A minibinder against a Streptomyces RNA methyltransferase

The binder covered a patch of a class I SAM-dependent RNA methyltransferase from Streptomyces, made up of a helical face, the strands beside it and an adjoining loop. The structures and binding effects described here were all computed, and none was measured.

Target sequence: VRAVMLGLLPRKNDMALDLYCGVGLFAGAIGQRIGEKGAVLGIESGKRAVEDARHNLKDLDRVRIEHGKVDQVLPRTGITECDLIVLDPPRAGAGKATVKHLSSLGARRIAYVACDPAALARDLAYFRDGGYRVRTLRAFDLFPMTHHVECVAILEPIK

Starting binder: MMSPEEALEYEKKKFREKYGSNEEDDYPFEILLELVEILKKKGKKPEDIREMVKKAIKSIGKER

Folding the sequences together gives this model.
Amino acid sequence: VRAVMLGLLPRKNDMALDLYCGVGLFAGAIGQRIGEKGAVLGIESGKRAVEDARHNLKDLDRVRIEHGKVDQVLPRTGITECDLIVLDPPRAGAGKATVKHLSSLGARRIAYVACDPAALARDLAYFRDGGYRVRTLRAFDLFPMTHHVECVAILEPIK
Amino acid sequence: MMSPEEALEYEKKKFREKYGSNEEDDYPFEILLELVEILKKKGKKPEDIREMVKKAIKSIGKER
């Protein structure tokens, strides 16, 4: 959470997307910083996770959680621009079409959270094609009894 | 014993022999190299980094 929030640096009035949001940890953290004119939209395909996210975030009236697959829900929203994107996609990654769509929204910072190096490498290449460079890349080996390694890439527009 | 960086180069060579050279593959390989350097600085065991590299490049090839 810390690496993501330090990379995104939410501001008052930001419009943010939290894609594959799970129980809404990032959506909640962002939602607490953006004020009454900002907004966060979380998208998650897991029904139970969506229920948990809505419960956890019920006191943040600028945060909404939508149930569905990102590639189906996001186009239906009519959103054409936003300020921040965080995504924590599944092992297969977000995919070329989704990344192309996200790259078109003009976000000043994108946080990509990954547990699979191949998916990370592929999706970051798609983001590069969409005009985003890697600002920072970090890896976390959080549990000695497991081999789970989590990566956080903070992306910014190529000028 | 190969270093993780040497293992990455070896796997890239095998990839290019199997699938040909394509500039679209260069950036994913650059990202993997950056990750190798990060994990080395974090003290991850060289054999674990090499395994990560092997699996990642094999997975990229499956997209072919």

The binder had 64 residues, so every higher residue number belongs to the target. Its second helix lay across the target's P117, A121, L124 and L137, and its third ran past A118 and R122. Each step made a few swaps in the best design so far, and a design that failed to improve on it was set aside.

The first step combined P28→A and D48→N. The binder's P28 had rested on the target's A121 and A125, while D48 had no steady partner. Compared with the starting design, the pair was predicted to enhance affinity, and both swaps were kept. N48 hydrogen-bonded to the backbone of P144 and packed on T146. A28 touched only A121, but nearby E24 gained a salt bridge to K96 and contact with Y126. Either site could have supplied the gain.

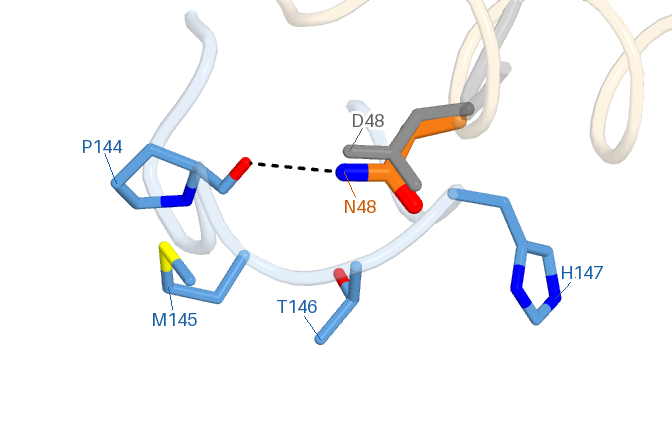
D48→N beside target P144 to H147, with the old side chain gray, the new one orange and target residues blue. Dashes in these pictures mark polar contacts in a single prediction; only those that persist from model to model count as bonds in the text.

Next came E34→M and M52→Q, at residues that had packed on L137 and P117 respectively. Adding them was expected to make binding weaker. M34 still met L137, but Q52 only grazed P117, and N48 lost its hydrogen bond. A polar amide was probably a poorer cover for the proline ring than methionine.

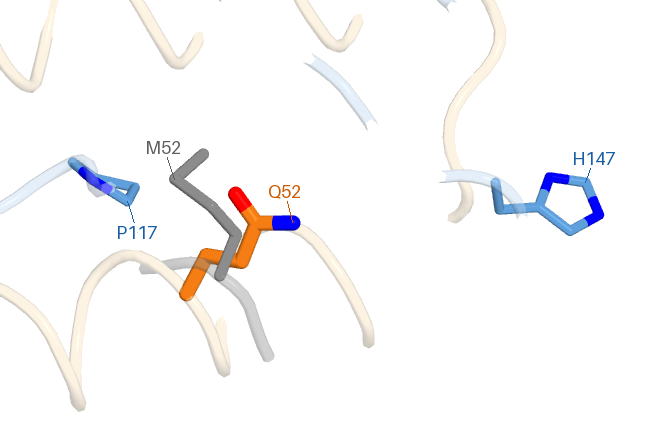
M52→Q with target P117 and H147.

A28→F and S59→Y replaced an alanine against A121 and a serine hydrogen-bonded to R122. With these in place, the modelled binder fell far short of the best design so far. Both rings found contacts, F28 with A121 and A125, and Y59 with A118, A119 and R122. However, E24 left K96 and Y126, and Y27 left L124, suggesting that the bulk displaced that end of the second helix.

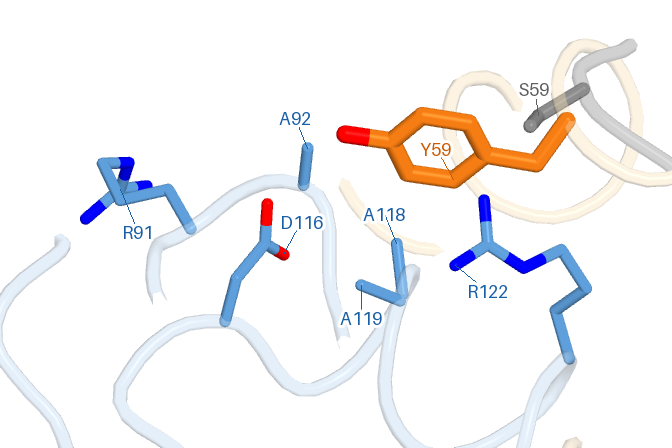
S59→Y near target A118, A119 and R122, with the old binder laid onto the new pose.

K45→S and I60→L changed a lysine that brushed M145 and an isoleucine packed on R122. The pair was predicted to preserve affinity and was not adopted. S45 had no lasting contact, while L60 lay on both A118 and R122. Neither change seemed to disturb anything important.

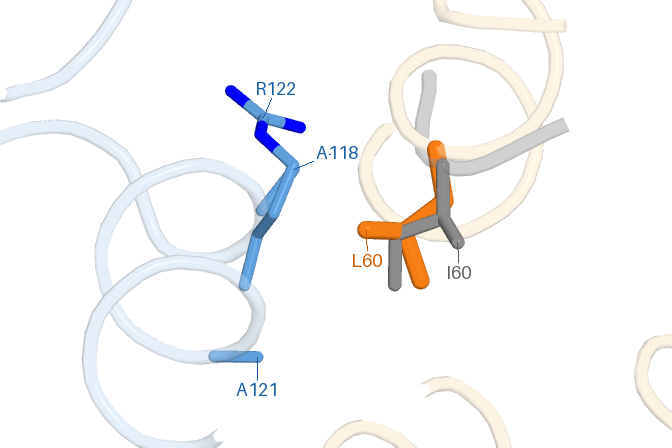
I60→L with target A118, A121 and R122.

L35→W, N48→H and E51→N followed. L35 had sat on P117 and C151, N48 against P144 and T146, and E51 on H147. These swaps were expected to make binding much weaker. No reliable pose emerged, so the cause was uncertain, although tryptophan may have been too large for the leucine's site.

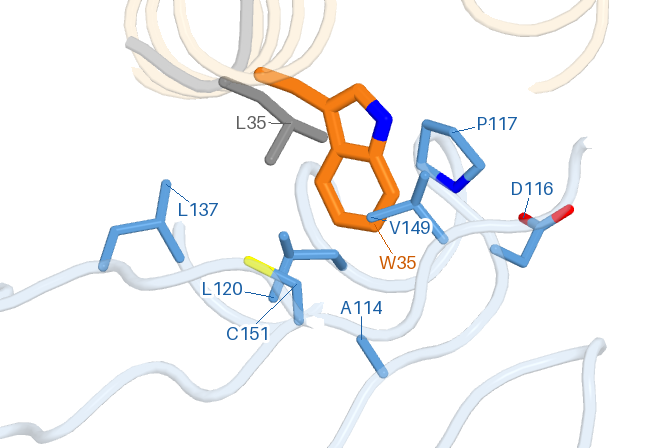
L35→W amid target residues including P117, L120, L137 and C151.

E51→L and I60→P altered residues lying on H147 and R122. In the prediction, this binder badly underperformed the best design so far. L51 still packed on H147, but P60 hardly reached R122, and E63 lost hold of it too. Proline lacks the backbone NH that a helix needs and probably distorted the end of the third helix.

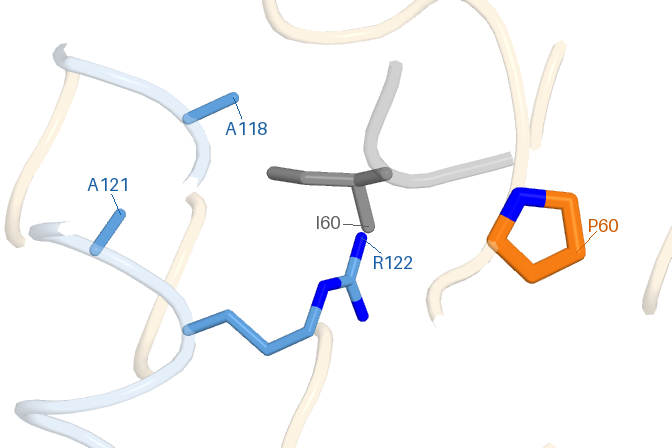
I60→P with target A118, A121 and R122.

A28→P restored the original proline where alanine had touched A121, and E63→R reversed a charge lying against R122. The combination was predicted to reduce affinity. R63 packed on A92 and R122 but brought two positive charges together. P28 regained A125, while E24 lost K96 and Y126, as it had with F28. Alanine at 28 thus seemed to help position E24.

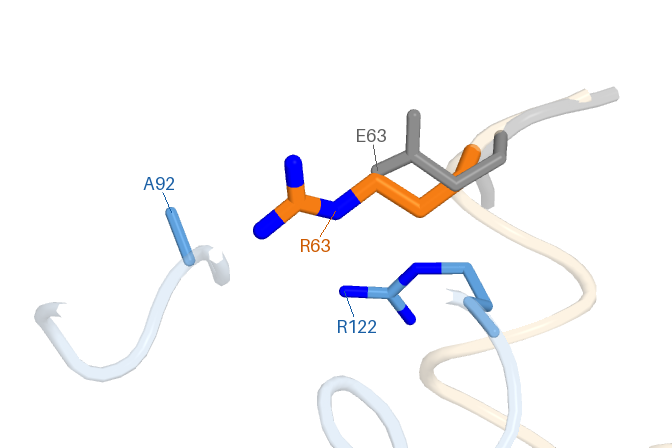
E63→R with target A92 and R122.

The next step paired Y27→Q with K44→M. Y27 had covered L124, A125 and R128. K44 had formed a salt bridge with D141 and hydrogen bonds to the backbone of T146 and H148. The swaps were expected to make binding far weaker. Q27 no longer reached L124, M44 merely skimmed D141 and V149, and N48 slipped off P144 and T146. Methionine has no charged amine, which likely cost the binder its grip on the loop.

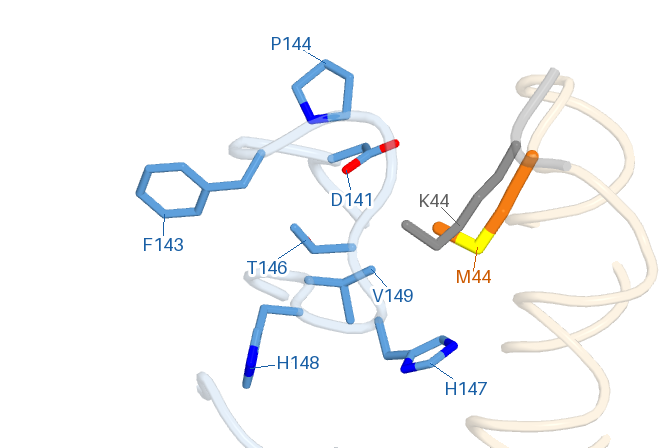
K44→M beside the target loop, including D141, T146 and H148.

E34→K, at the glutamate on L137, was then combined with I60→L, at the isoleucine on R122. The resulting binder appeared in the model to outbind the best design so far, and took its place. K34 only brushed L137, and L60 still packed on R122, so the contacts did not explain the gain. The earlier neutral result with L60 hinted at a role for K34, but neither swap was tested alone.

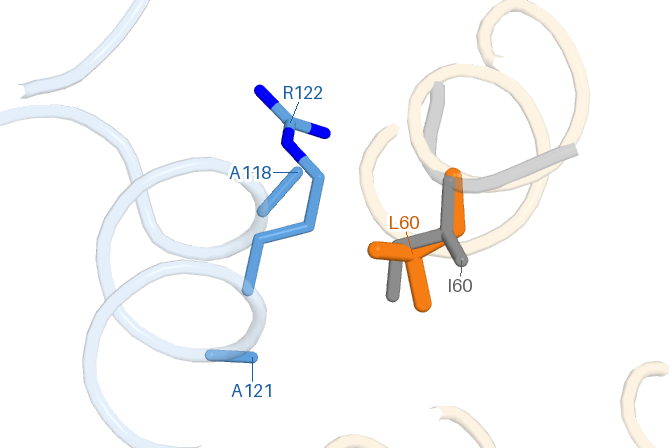
I60→L against target A118, A121 and R122.

Y27→E, K44→M and E63→D changed the tyrosine on L124, A125 and R128, the lysine bound to D141 and the loop backbone, and the glutamate on R122. Together they were predicted to reduce affinity. D63 formed a salt bridge with R122, but E27 missed L124, M44 lost the lysine's polar bonds, and N48 again came away. The new bridge apparently could not repay those losses.

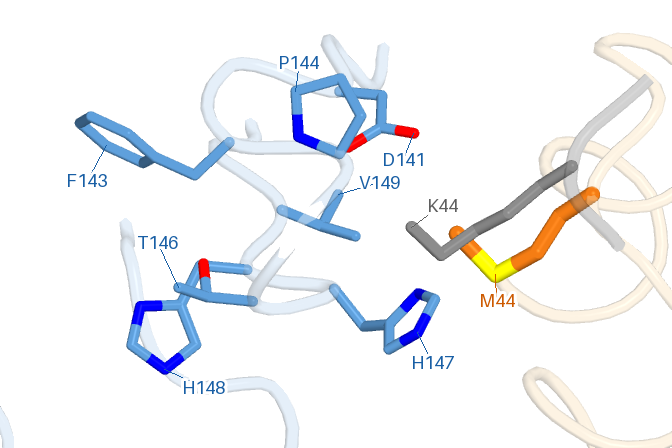
K44→M with target residues including D141, H147 and V149.

L35→F and E63→Q replaced the leucine among P117, L137 and C151 and the glutamate against R122. Adding them was expected to weaken binding greatly. F35 kept the leucine's partners and added L120 and A139, while Q63 made only glancing contact with A92 and R122. The ring may have crowded its site, as suspected for tryptophan, though the lost charge at 63 could also have mattered.

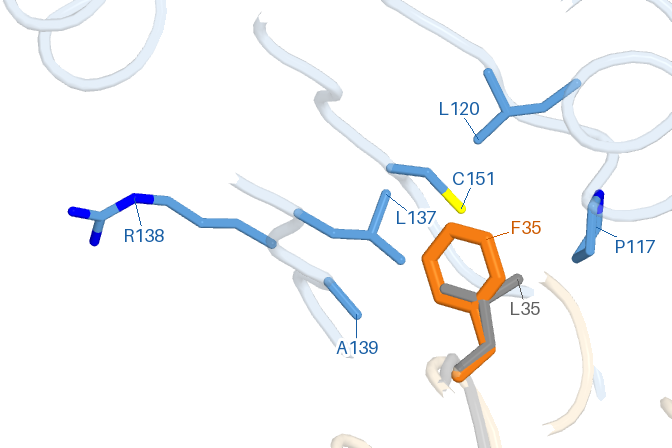
L35→F among target residues including P117, L120, L137, A139 and C151.

E23→L, E24→K and I31→Q came next. E23 had grazed R128, E24 had paired with K96 while lying near D129, and I31 had packed on A121 and L124. The modelled binder trailed the best design so far by a wide margin. L23 found no steady partner, K24 gained a salt bridge to D129 but faced the like charge of K96, and Q31 lost A121. The charge reversal and the polar group on a nonpolar patch were both plausible causes.

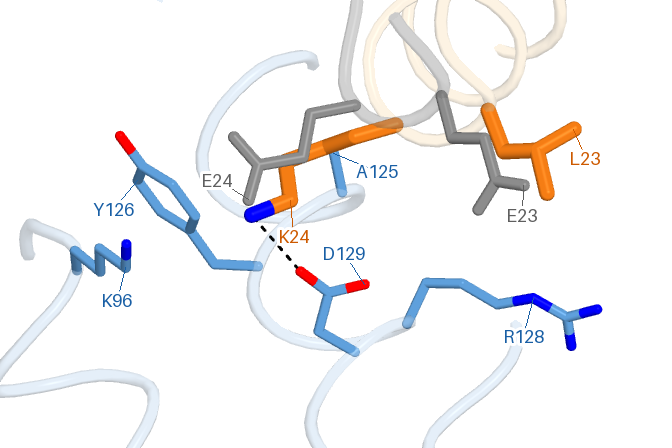
E24→K and E23→L near target K96, Y126, R128 and D129.

Another step joined E24→K, at the partner of K96, with L39→N, at a leucine on V149, and K44→Y, at the partner of D141. This set was predicted to reduce affinity sharply. The binder could not be placed with confidence, perhaps because it had given up salt bridges at both ends of the interface along with a hydrophobic contact.

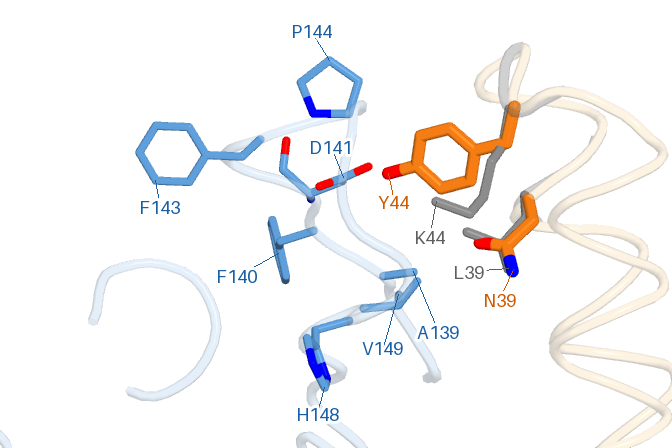
K44→Y and L39→N near target residues including D141, H148 and V149.

N48→D and K55→N changed the asparagine at P144 and T146 and a lysine lying on H147. They were expected to make binding no different, and were not kept. D48 only skimmed P144, and N55 had no steady contact. The hydrogen bond from N48 therefore seemed dispensable, which pointed toward A28 as the likelier source of the first gain.

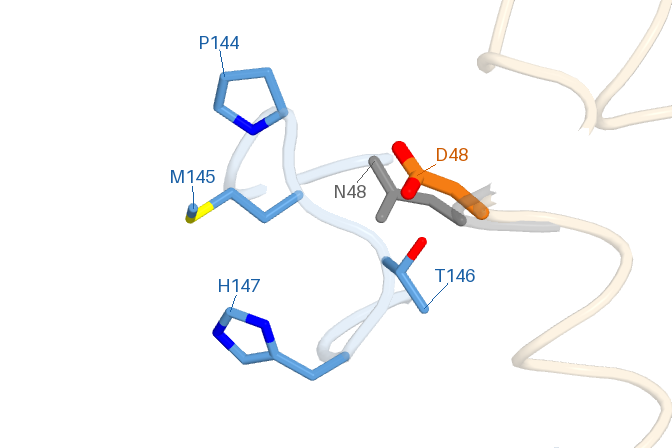
N48→D with target P144, M145, T146 and H147.

S59→N and L60→E replaced a serine now lightly touching A118 and R122 and the leucine on R122. With both in place, the binder was computed to perform far worse than the best design so far. N59 made only faint contacts, while E60 packed on R122 and formed a salt bridge with it. The contacts left the drop unexplained, though position 60 may need a hydrophobic side chain more than a matching charge.

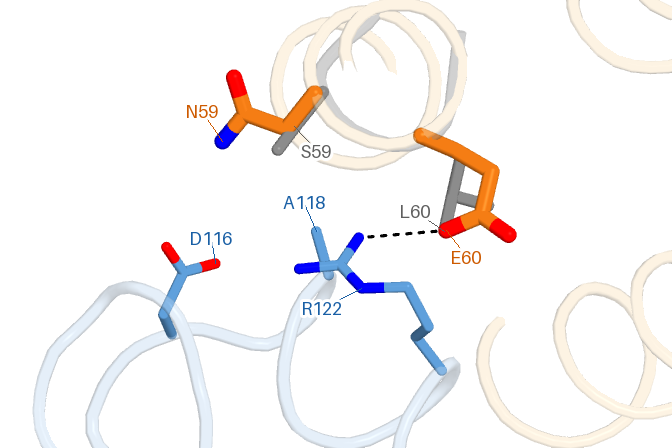
L60→E and S59→N with target D116, A118 and R122.

I31→A and K42→M altered the isoleucine on A121 and L124 and a lysine on A139. The pair was predicted to lower affinity. A31 kept both partners and M42 reached D141 as well as A139, but Y27 left L124 and L35 left C151. Alanine probably filled the space too poorly to support the neighboring packing.

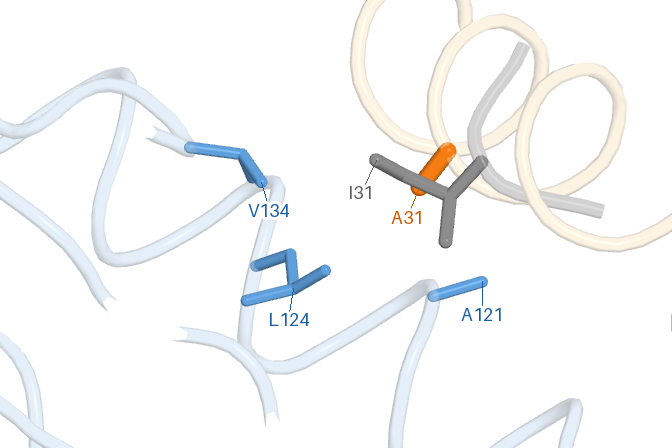
I31→A with target A121, L124 and V134.

E37→R, K45→P and I57→V changed residues that had no steady contact with the target. Adding them was expected to make binding tighter, and all three were carried forward. R37 and V57 remained out of contact, but P45 packed on P144 and M145, N48 added a hydrogen bond to the M145 backbone, and L39 reached D141. Proline may have stiffened the binder's loop in a shape matching the target's, although its effect was not isolated.

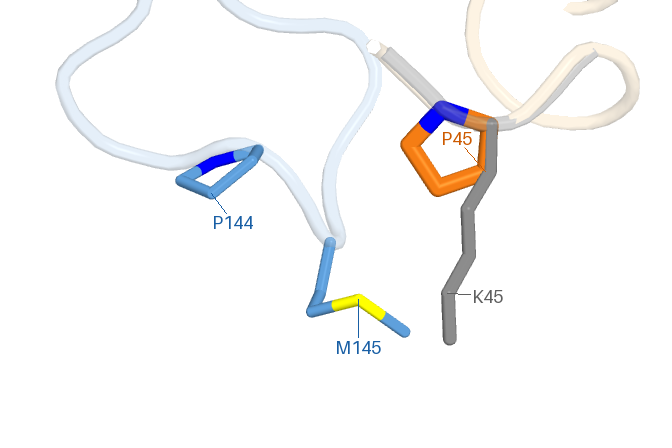
K45→P with target P144 and M145.

Y27→D, I31→E and L60→N replaced the tyrosine on L124, A125 and R128, the isoleucine on A121 and L124, and the leucine on A118 and R122. This binder was predicted to fall well below the best design so far. It yielded no trustworthy pose, plausibly because polar groups now faced nonpolar surface along the target's helix.

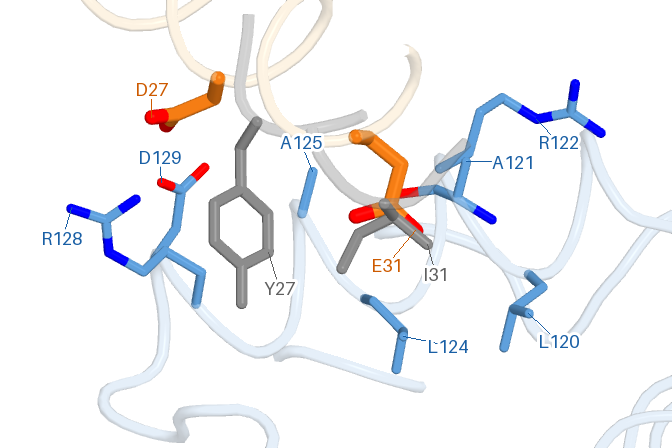
I31→E and Y27→D near target A121, L124, A125 and R128, with the variant laid onto the earlier design's pose.

The best design overall carried P28→A, E34→K, E37→R, K45→P, D48→N, I57→V and I60→L. It was predicted to bind far better than the starting design, with a confidently modelled interface.

Final binder: MMSPEEALEYEKKKFREKYGSNEEDDYAFEILLKLVRILKKKGKPPENIREMVKKAVKSLGKER

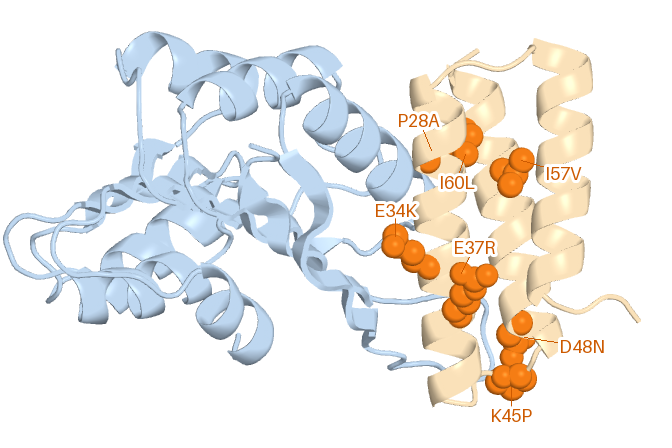
The final complex, with the target pale blue, the binder pale orange and side chains that differ from the start as orange spheres.

Since swaps always came in groups, the preferences at single positions remained inferences. The predictions favored a well-fitted hydrophobic core on the binder: tyrosine at 27 and isoleucine at 31 over the target's L124, leucine at 35 between P117 and C151, methionine at 52 on P117, and leucine or isoleucine at 60 against R122. Leucines at 32 and 39 completed this surface. At one end they favored glutamate at 24 for K96, with a small alanine at 28. At the other they favored lysine at 44 for D141 and the loop backbone, with proline at 45 against P144 and M145.

The predictions disfavored designs with aromatic rings at 28, 35 or 59, polar replacements in the core, proline at 60, or a positive charge facing K96 or R122. Extra contacts or a new salt bridge did not rescue them, and the favored designs were those that kept both the core packing and the charged anchors.